# A nanobody against a 2Fe-2S ferredoxin-type protein

The target was a 2Fe-2S ferredoxin-type domain-containing protein from Neisseriales.

Target sequence: MNATPPSLSLRVTFRGTDYVGDADPDKSILENIEEMLLPIPSSCRRGLCGSCRVQLASGELHPQKHVLEKGHVLSCSSLLLGDAHVIIPD

Starting nanobody, numbered sequentially along the chain: QVQLVESGGGLVQAGGSLRLSCTASGYTSSIKIMAWYRQAPGKERELVAAINRRGNPVYADSVKGRFTISRDNTKNTVSLQMDSLKPEDTAVYYCNASRNKTLGYDGDEFWGQGTQVTVSS

Structure prediction before any mutation:
């Protein structure tokens, strides 16, 4: 019955420093990063969010069809499928 | 607007502990995040730990398990307990307060003057 769902781990690199926290697979990567209090450029939460790009260093995201420009993903529209490592662009 | 006053820095031997404290005054009801940054000579300032009004913290991986950030919303005070200090923790530590729900840019942040922490071997 009542196993606590395993929490996912999200590693976020910002300006060369890594921050690690528990992540919620039911929230976007953007929402998870914001809950880690980290600065992420996103002025557009309305479905057209080019500024929310992060580099996927490891892990799998849903939907995987949108790996933009060689390993970059839109954090506002991507969900974790497992543990992941993303890099916030400067 | 918002003024931040740090205390608690100093010289300590490796393996020792220090506790930093920072108190905000002025228009403090707007503060959503309080944080500690550090800057070692020749390096860029880096976020060490932050904590929101709900008490949810984030830590740099290099200090997780050794440092603890805590916040008293009624006194507008943020503290950083630093245990198991290493020489590489030597830096000027800066208190930061932000009106945004994430740390970030522009004029939504306030900074303290900094306090020196020196960890000798």
């Amino acid at each position: 019955m009542n196993a606590t769902p395993p929490s996912l781990s999200l590693r976020v690199t910002f300006r060369g420093t890594d921050y690690v926290g528990d992540a919620d697979p039911d929230k976007s990567i953007l929402e998870n990063i914001e809950e880690m209090l980290l600065p992420i450029p996103s002025s557009c939460r309305r479905g057209l969010c080019g500024s929310c790009r992060v580099q996927l260093a490891s892990g799998e995201l849903h939907p995987q069809k949108h790996v933009l420009e060689k390993g970059h993903v839109l954090s506002c529209s991507s969900l974790l499928l497992g543990d992941a490592h993303v890099i916030i662009p400067d | 607007q918002v003024q931040l006053v740090e205390s608690g820095g100093g010289l300590v031997q490796a393996g020792g502990s220090l506790r930093l404290s920072c108190t905000a005054s002025g228009y403090t009801s707007s503060i959503k995040i309080m944080a500690w940054y550090r800057q070692a000579p020749g390096k860029e300032r880096e976020l060490v730990a932050a904590i929101n009004r709900r008490g949810n913290p984030v830590y740099a991986d290099s200090v997780k398990g050794r440092f603890t950030i805590s916040r008293d919303n009624t006194k507008n005070t943020v503290s950083l307990q630093m245990d198991s200090l290493k020489p590489e923790d030597t830096a000027v530590y800066y208190c930061n307060a932000s009106r945004n729900k994430t740390l970030g840019y522009d004029g939504d942040e306030f900074w303290g003057q900094g306090t020196q922490v020196t960890v000798s071997s």

All structures and binding outcomes here were predicted by a computer model, and none was measured.

## The CDR2 and CDR3 loops

The first step made the nanobody swaps V58->I in CDR2 and K101->S, G104->F and G107->D in CDR3. The calculation favored the set, and it became the working design. Glycine 104 had made no steady contact, whereas phenylalanine lay against the target's F14, Y19 and P39, a nonpolar surface well suited to an aromatic ring. I58 kept the valine's contacts with the target's Y19 and M36, and traded L37 for L38. Position 101 gave up a salt bridge to the target's E34, but also shed a positive charge near the target's R45. D107 stayed clear of the interface. The added hydrophobic packing may explain the gain, though no swap was tested alone.

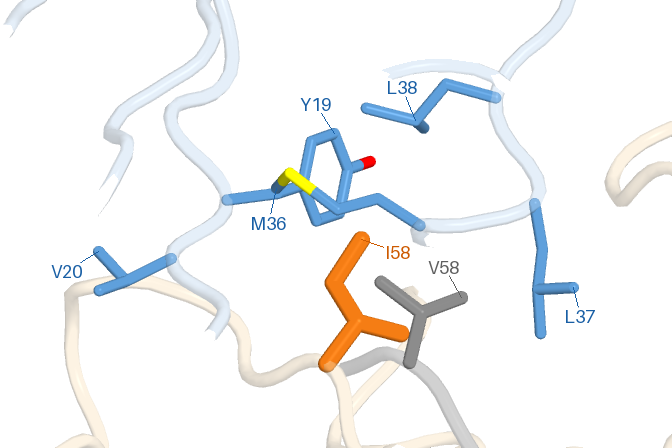
V58->I beside the target's Y19, M36, L37 and L38, with the old side chain in gray, the new one in orange and the target's residues in blue. Only one of the repeated predictions is pictured each time, with dashes for its possible hydrogen bonds; the discussion ignores those that don't recur across predictions.

Next came Y59->W, S101->E and F104->Y, which left the nanobody less likely to bind, by the model. The variant could not be placed on the target with confidence, so there were no new contacts to read. Y59 had formed a backbone hydrogen bond with the target's V20, and S101 had only grazed the target's L37. Perhaps a hydroxyl at 104 suited the nonpolar patch poorly, or glutamate at 101 was repelled by the target's E34.

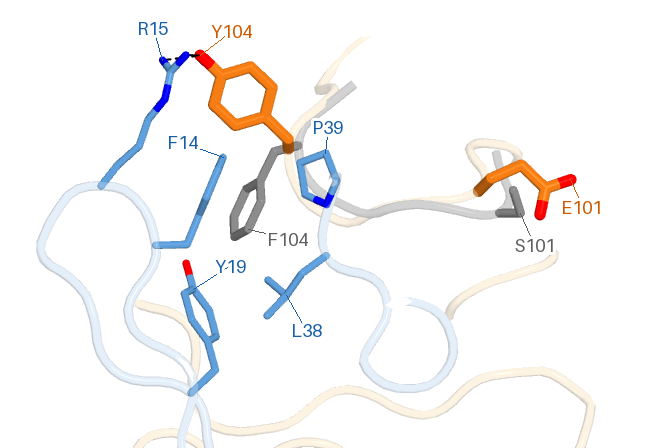
F104->Y and S101->E, with the target's F14, R15, Y19, L38 and P39.

The combination of I33->L, N56->H, P57->M and L103->Q was predicted to be very damaging, and no reliable pose emerged. In the working design, I33 and L103 had both rested on the target's L37, with L103 also hydrogen bonding to it, backbone to backbone. N56 had hydrogen bonded to the target's E35, while P57 just brushed the target's G21. A polar glutamine against a leucine was one plausible cost among several.

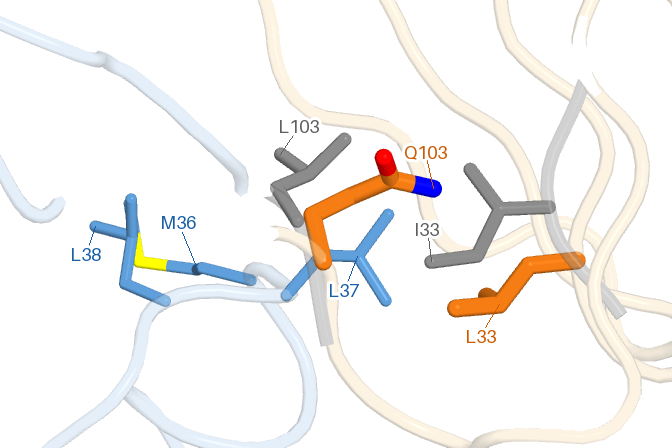
L103->Q and I33->L near the target's M36, L37 and L38.

## Around the target's E35 and M36

R54->V, a single swap in CDR2, was disfavored by the calculation. The arginine had formed a salt bridge with the target's E35, and the short, uncharged valine found no lasting partner. The hydrogen bond from the nanobody's N56 to E35 disappeared too, as did the contact of its K64 with the target's V20. T102 picked up the target's L37, evidently too little to compensate. R54 thus seemed to anchor a small polar network around the glutamate.

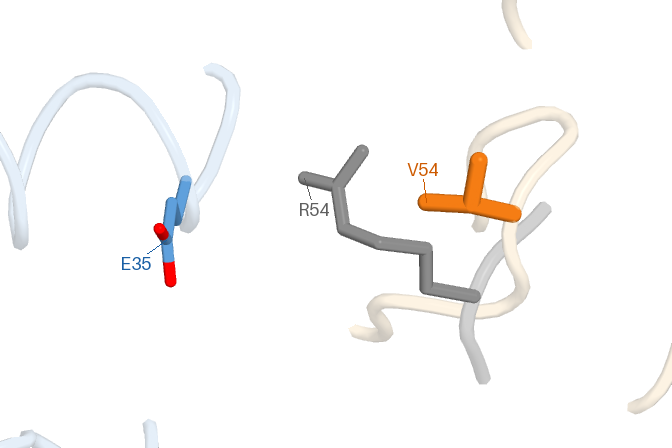
R54->V opposite the target's E35.

With I58->F alone, the nanobody was far less likely to bind, by the model. Isoleucine had nestled among the target's Y19, M36 and L38, and with phenylalanine the model no longer settled on a complex. Both side chains are hydrophobic, so the likely problem was shape: a site that took valine or isoleucine may have had no room for a broad, rigid ring.

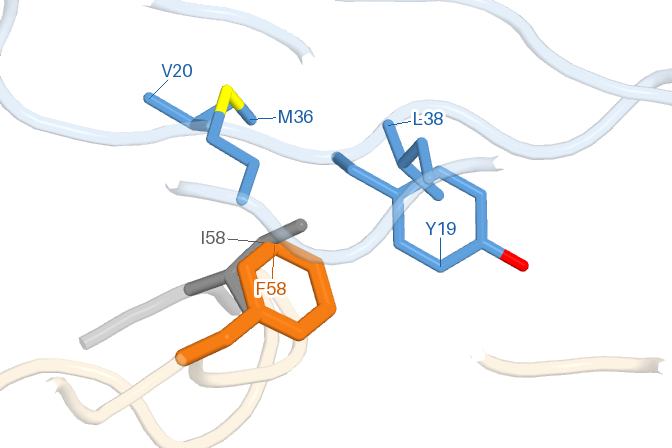
I58->F among the target's Y19, V20, M36 and L38.

## CDR3 and the target's L37 to P39

The following step combined T102->Y, L103->F and Y105->G, and the calculation strongly disfavored it. T102 had lain against the target's L38 and P39, L103 had gripped its L37, and Y105 had skimmed its P39. The variant's position on the target was uncertain. Adjacent aromatic rings might have crowded the backbone hydrogen bond at 103, and the glycine might have loosened the loop.

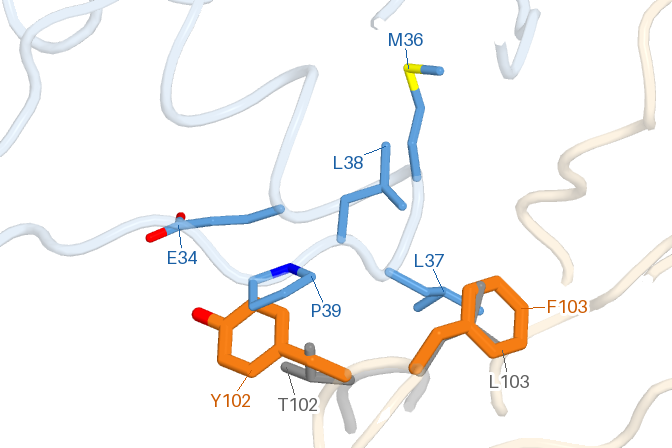
L103->F and T102->Y, with the target's E34 and M36 through P39.

S101->G, T102->I and D107->G were together predicted to be tolerated, with no real change, so the working design stayed as it was. Glycine 101 grazed the target's L37 just as serine had, and position 107 remained out of contact. Isoleucine 102 kept the target's P39 but not its L38, and the nanobody's F104 slipped off P39. These positions appeared to allow some latitude, at least for modest changes in size.

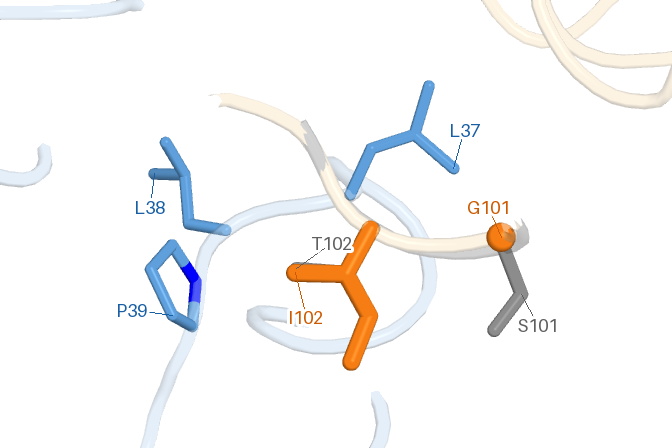
T102->I and S101->G beside the target's L37, L38 and P39.

Then came I58->R, L103->F, F104->M and Y105->F, a set predicted to be highly damaging. It yielded no trustworthy pose. The swaps altered the packing of I58 on the target's Y19, M36 and L38, of L103 on its L37, and of F104 on its F14, Y19 and P39, all at once. Burying arginine's charge among nonpolar groups would be costly, although the blame could not be pinned on that swap.

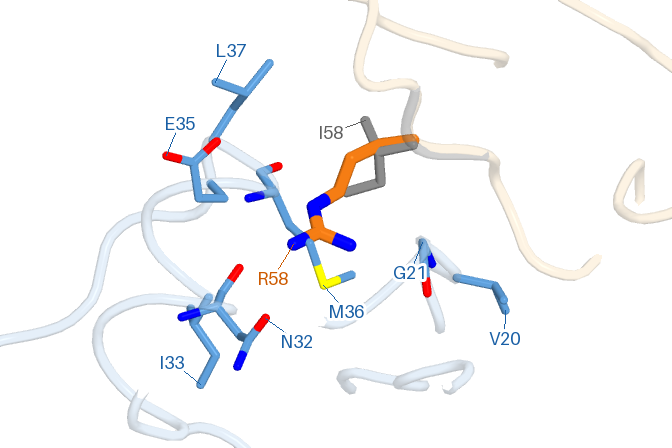
I58->R, with the variant laid onto the earlier design's pose, near the target's V20, N32, E35, M36 and L37.

## Facing the target's L37

A50->S, in CDR2, made the nanobody less likely to bind, by the model. Alanine had made only glancing contact with the target's L37, yet the serine variant could not be docked with confidence. So light a contact did not explain the result. Possibly the added hydroxyl sat in nonpolar surroundings without a hydrogen-bonding partner.

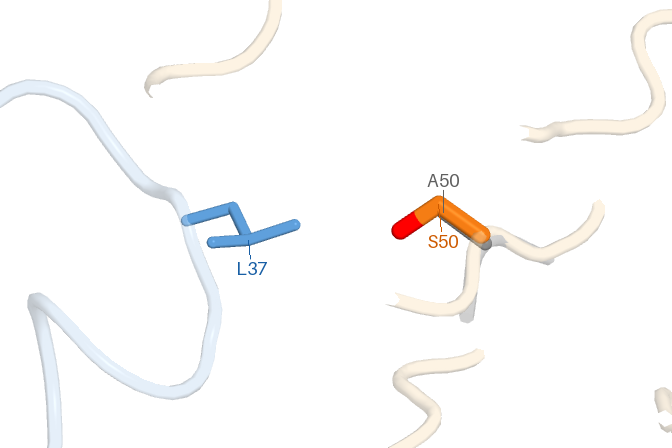
A50->S next to the target's L37.

I33->A, in CDR1, was strongly favored by the calculation and was carried into the working design. Alanine still packed against the target's L37, and most of the changes appeared elsewhere. The nanobody's N52 gained hydrogen bonds to both the backbone and the side chain of the target's E35. Its A60 came to rest on the target's Y19, while its F104 left that residue. A reasonable inference was that the bulkier isoleucine had held the surfaces slightly apart, and trimming it let CDR2 settle against E35. A residue can touch the target and still be too large for its place.

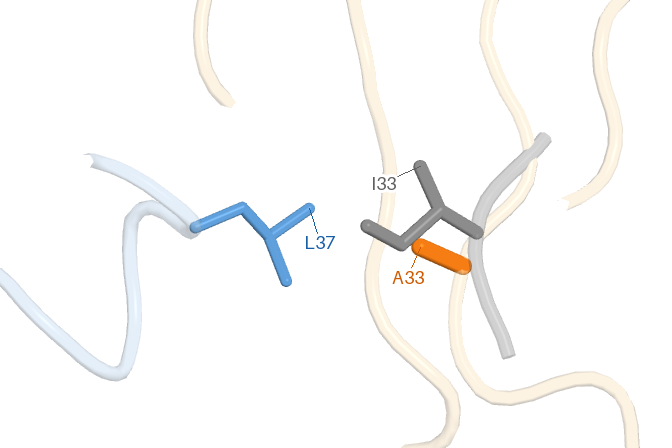
I33->A against the target's L37.

## Along CDR2 and across to CDR3

The next step made I51->L, R54->W, I58->L and L103->I, and the calculation came out heavily against it. No dependable pose remained. I51 had scarcely reached the target's L37, but I58 and L103 had been closely packed, and exchanging leucine and isoleucine moves a branch point even though the size is unchanged. Tryptophan also could not replace the salt bridge from R54 to the target's E35, whose removal had already been unfavorable.

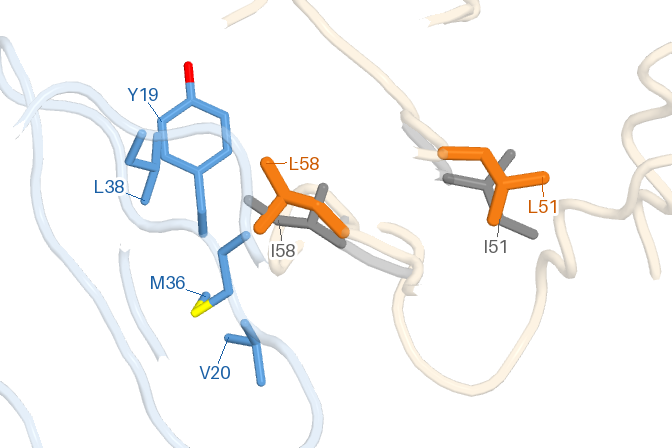
I58->L and I51->L, with the target's Y19, V20, M36 and L38.

I58->P, S101->T and T102->R left the nanobody much less likely to bind, by the model, and without a well-defined position on the target. S101 had lightly touched the target's E34 and L37, and T102 had leaned on its P39. Proline at 58 was a natural suspect, since it would fill the space by the target's Y19, M36 and L38 poorly and could distort the strand leading into Y59. The other swaps may have contributed.

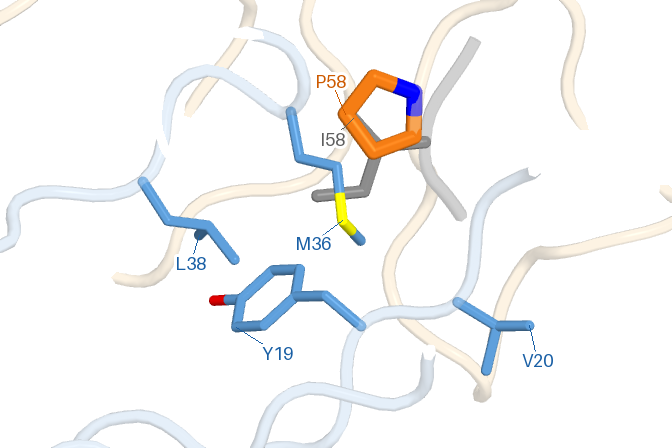
I58->P among the target's Y19, V20, M36 and L38.

A large loss was predicted for R54->G, P57->T, Y59->F and Y105->P, which produced no convincing complex. The salt bridge from R54 to the target's E35 was again removed. P57 had sat at the edge of the target's V20 to D22, Y59 had paired with the backbone of V20, and Y105 had rested on the target's P39. Removing one proline and adding another, along with a flexible glycine, could also have reshaped both loops.

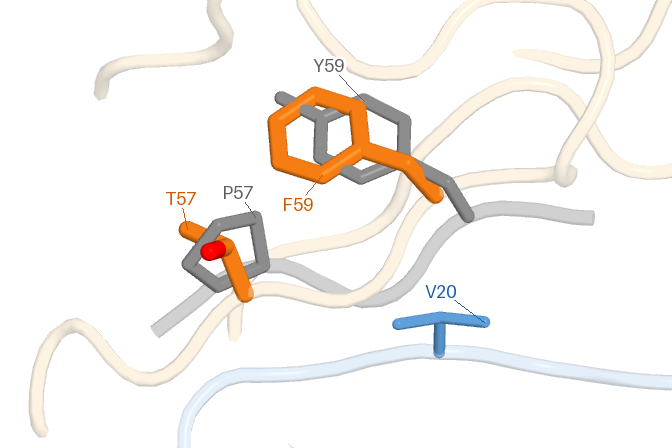
Y59->F and P57->T near the target's V20.

F104->A on its own was predicted to be severely damaging. The ring had covered the target's F14, L38 and P39, which a methyl group could hardly do, and the model lost confidence in the pose. The starting nanobody had docked with glycine here, but this version of the interface apparently depended on the large nonpolar side chain.

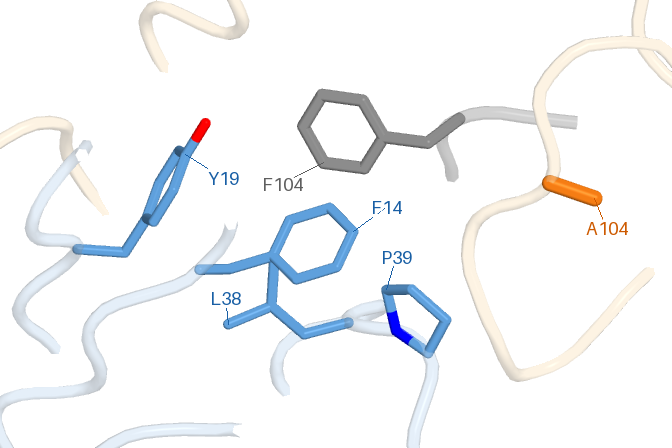
F104->A over the target's F14, Y19, L38 and P39.

## The rim of the interface

R53->I, N100->S and Y105->E were predicted to be advantageous, and all three entered the working design. Positions 53 and 100 had no steady contact with the target before or after. Glutamate 105 only brushed the target's P39, where tyrosine had packed against it, and the nanobody's F104 regained the target's Y19. That shift may have helped, but the contacts did not clearly account for the gain or single out a swap.

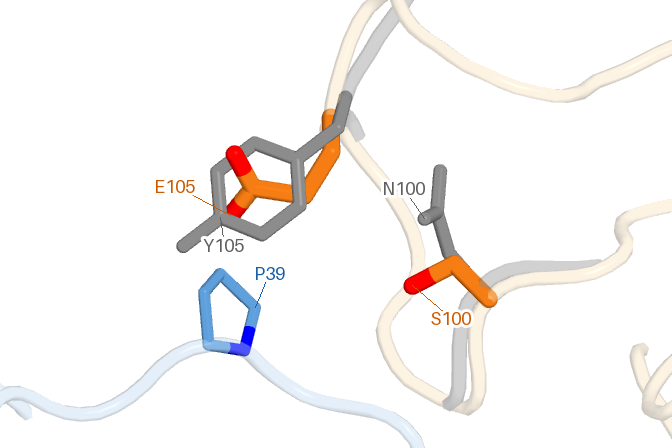
Y105->E and N100->S, with the target's P39.

The calculation strongly disfavored S101->F, T102->W and L103->D, for which it found no secure pose. Bulky aromatics replaced small residues that had bordered the target's E34, L37 and P39. Aspartate put a negative charge where leucine had packed on the target's L37. Either crowding or the buried charge could have disrupted the backbone pairing there.

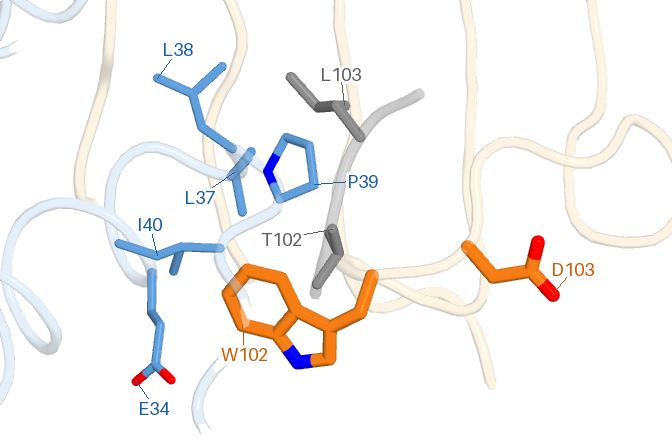
T102->W and L103->D beside the target's E34 and L37 through I40.

Y59->V was predicted to be tolerated, leaving the outcome about level, and was not carried forward. Valine kept the backbone hydrogen bond with the target's V20, although the neighboring I58 lost touch with the target's L38. Because that bond uses main-chain atoms, the tyrosine ring was probably dispensable. This also suggested that the earlier losses involving position 59 could have come from the accompanying swaps.

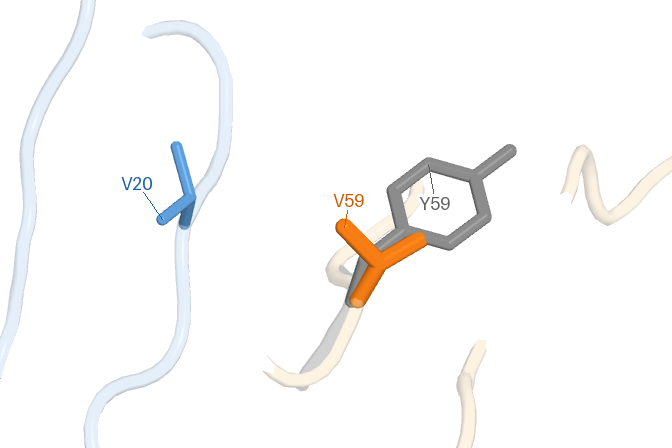
Y59->V opposite the target's V20.

## The complex as a whole

The best design carried I33->A, R53->I, V58->I, N100->S, K101->S, G104->F, Y105->E and G107->D. By the model, it was far more likely to bind than the starting nanobody, and its interface was predicted with moderate confidence.

Its sequence was: QVQLVESGGGLVQAGGSLRLSCTASGYTSSIKAMAWYRQAPGKERELVAAINIRGNPIYADSVKGRFTISRDNTKNTVSLQMDSLKPEDTAVYYCNASRSSTLFEDDDEFWGQGTQVTVSS

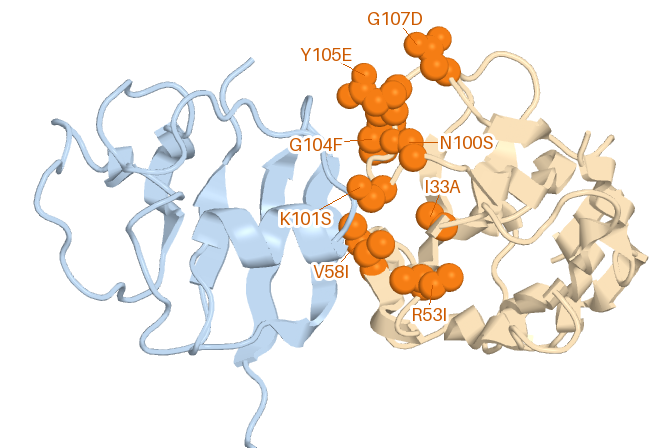
The whole final complex, with the target in pale blue, the nanobody in pale orange and the side chains that differ from the start as orange spheres.

## What this target wants from a binder

The predictions favored closely fitted nonpolar side chains over the target's F14, Y19 and M36 to P39. On the nanobody, that meant phenylalanine at 104, a compact branched residue such as isoleucine at 58, and alanines at 33 and 50 facing the target's L37. Leucine at 103 supplied packing and a backbone hydrogen bond to L37. Every variant that replaced it fared much worse, though always with other swaps present.

Around that core, the model favored polar partners for the target's E35: a positive charge at 54 and hydrogen bonds from N52 and N56. The nanobody's Y59 and D61 paired with the backbone of the target's V20 and D18, and D61 also formed a salt bridge with the target's R11, although position 61 was never varied. Positions 59, 101, 102 and 107 accepted some substitutions with little predicted effect.

The calculations argued against extra bulk at 33, an aromatic ring at 58, a hydroxyl at 50, removing the arginine at 54 and shrinking 104. Less directly, they also discouraged charges within the nonpolar core and large aromatics at 101 to 103.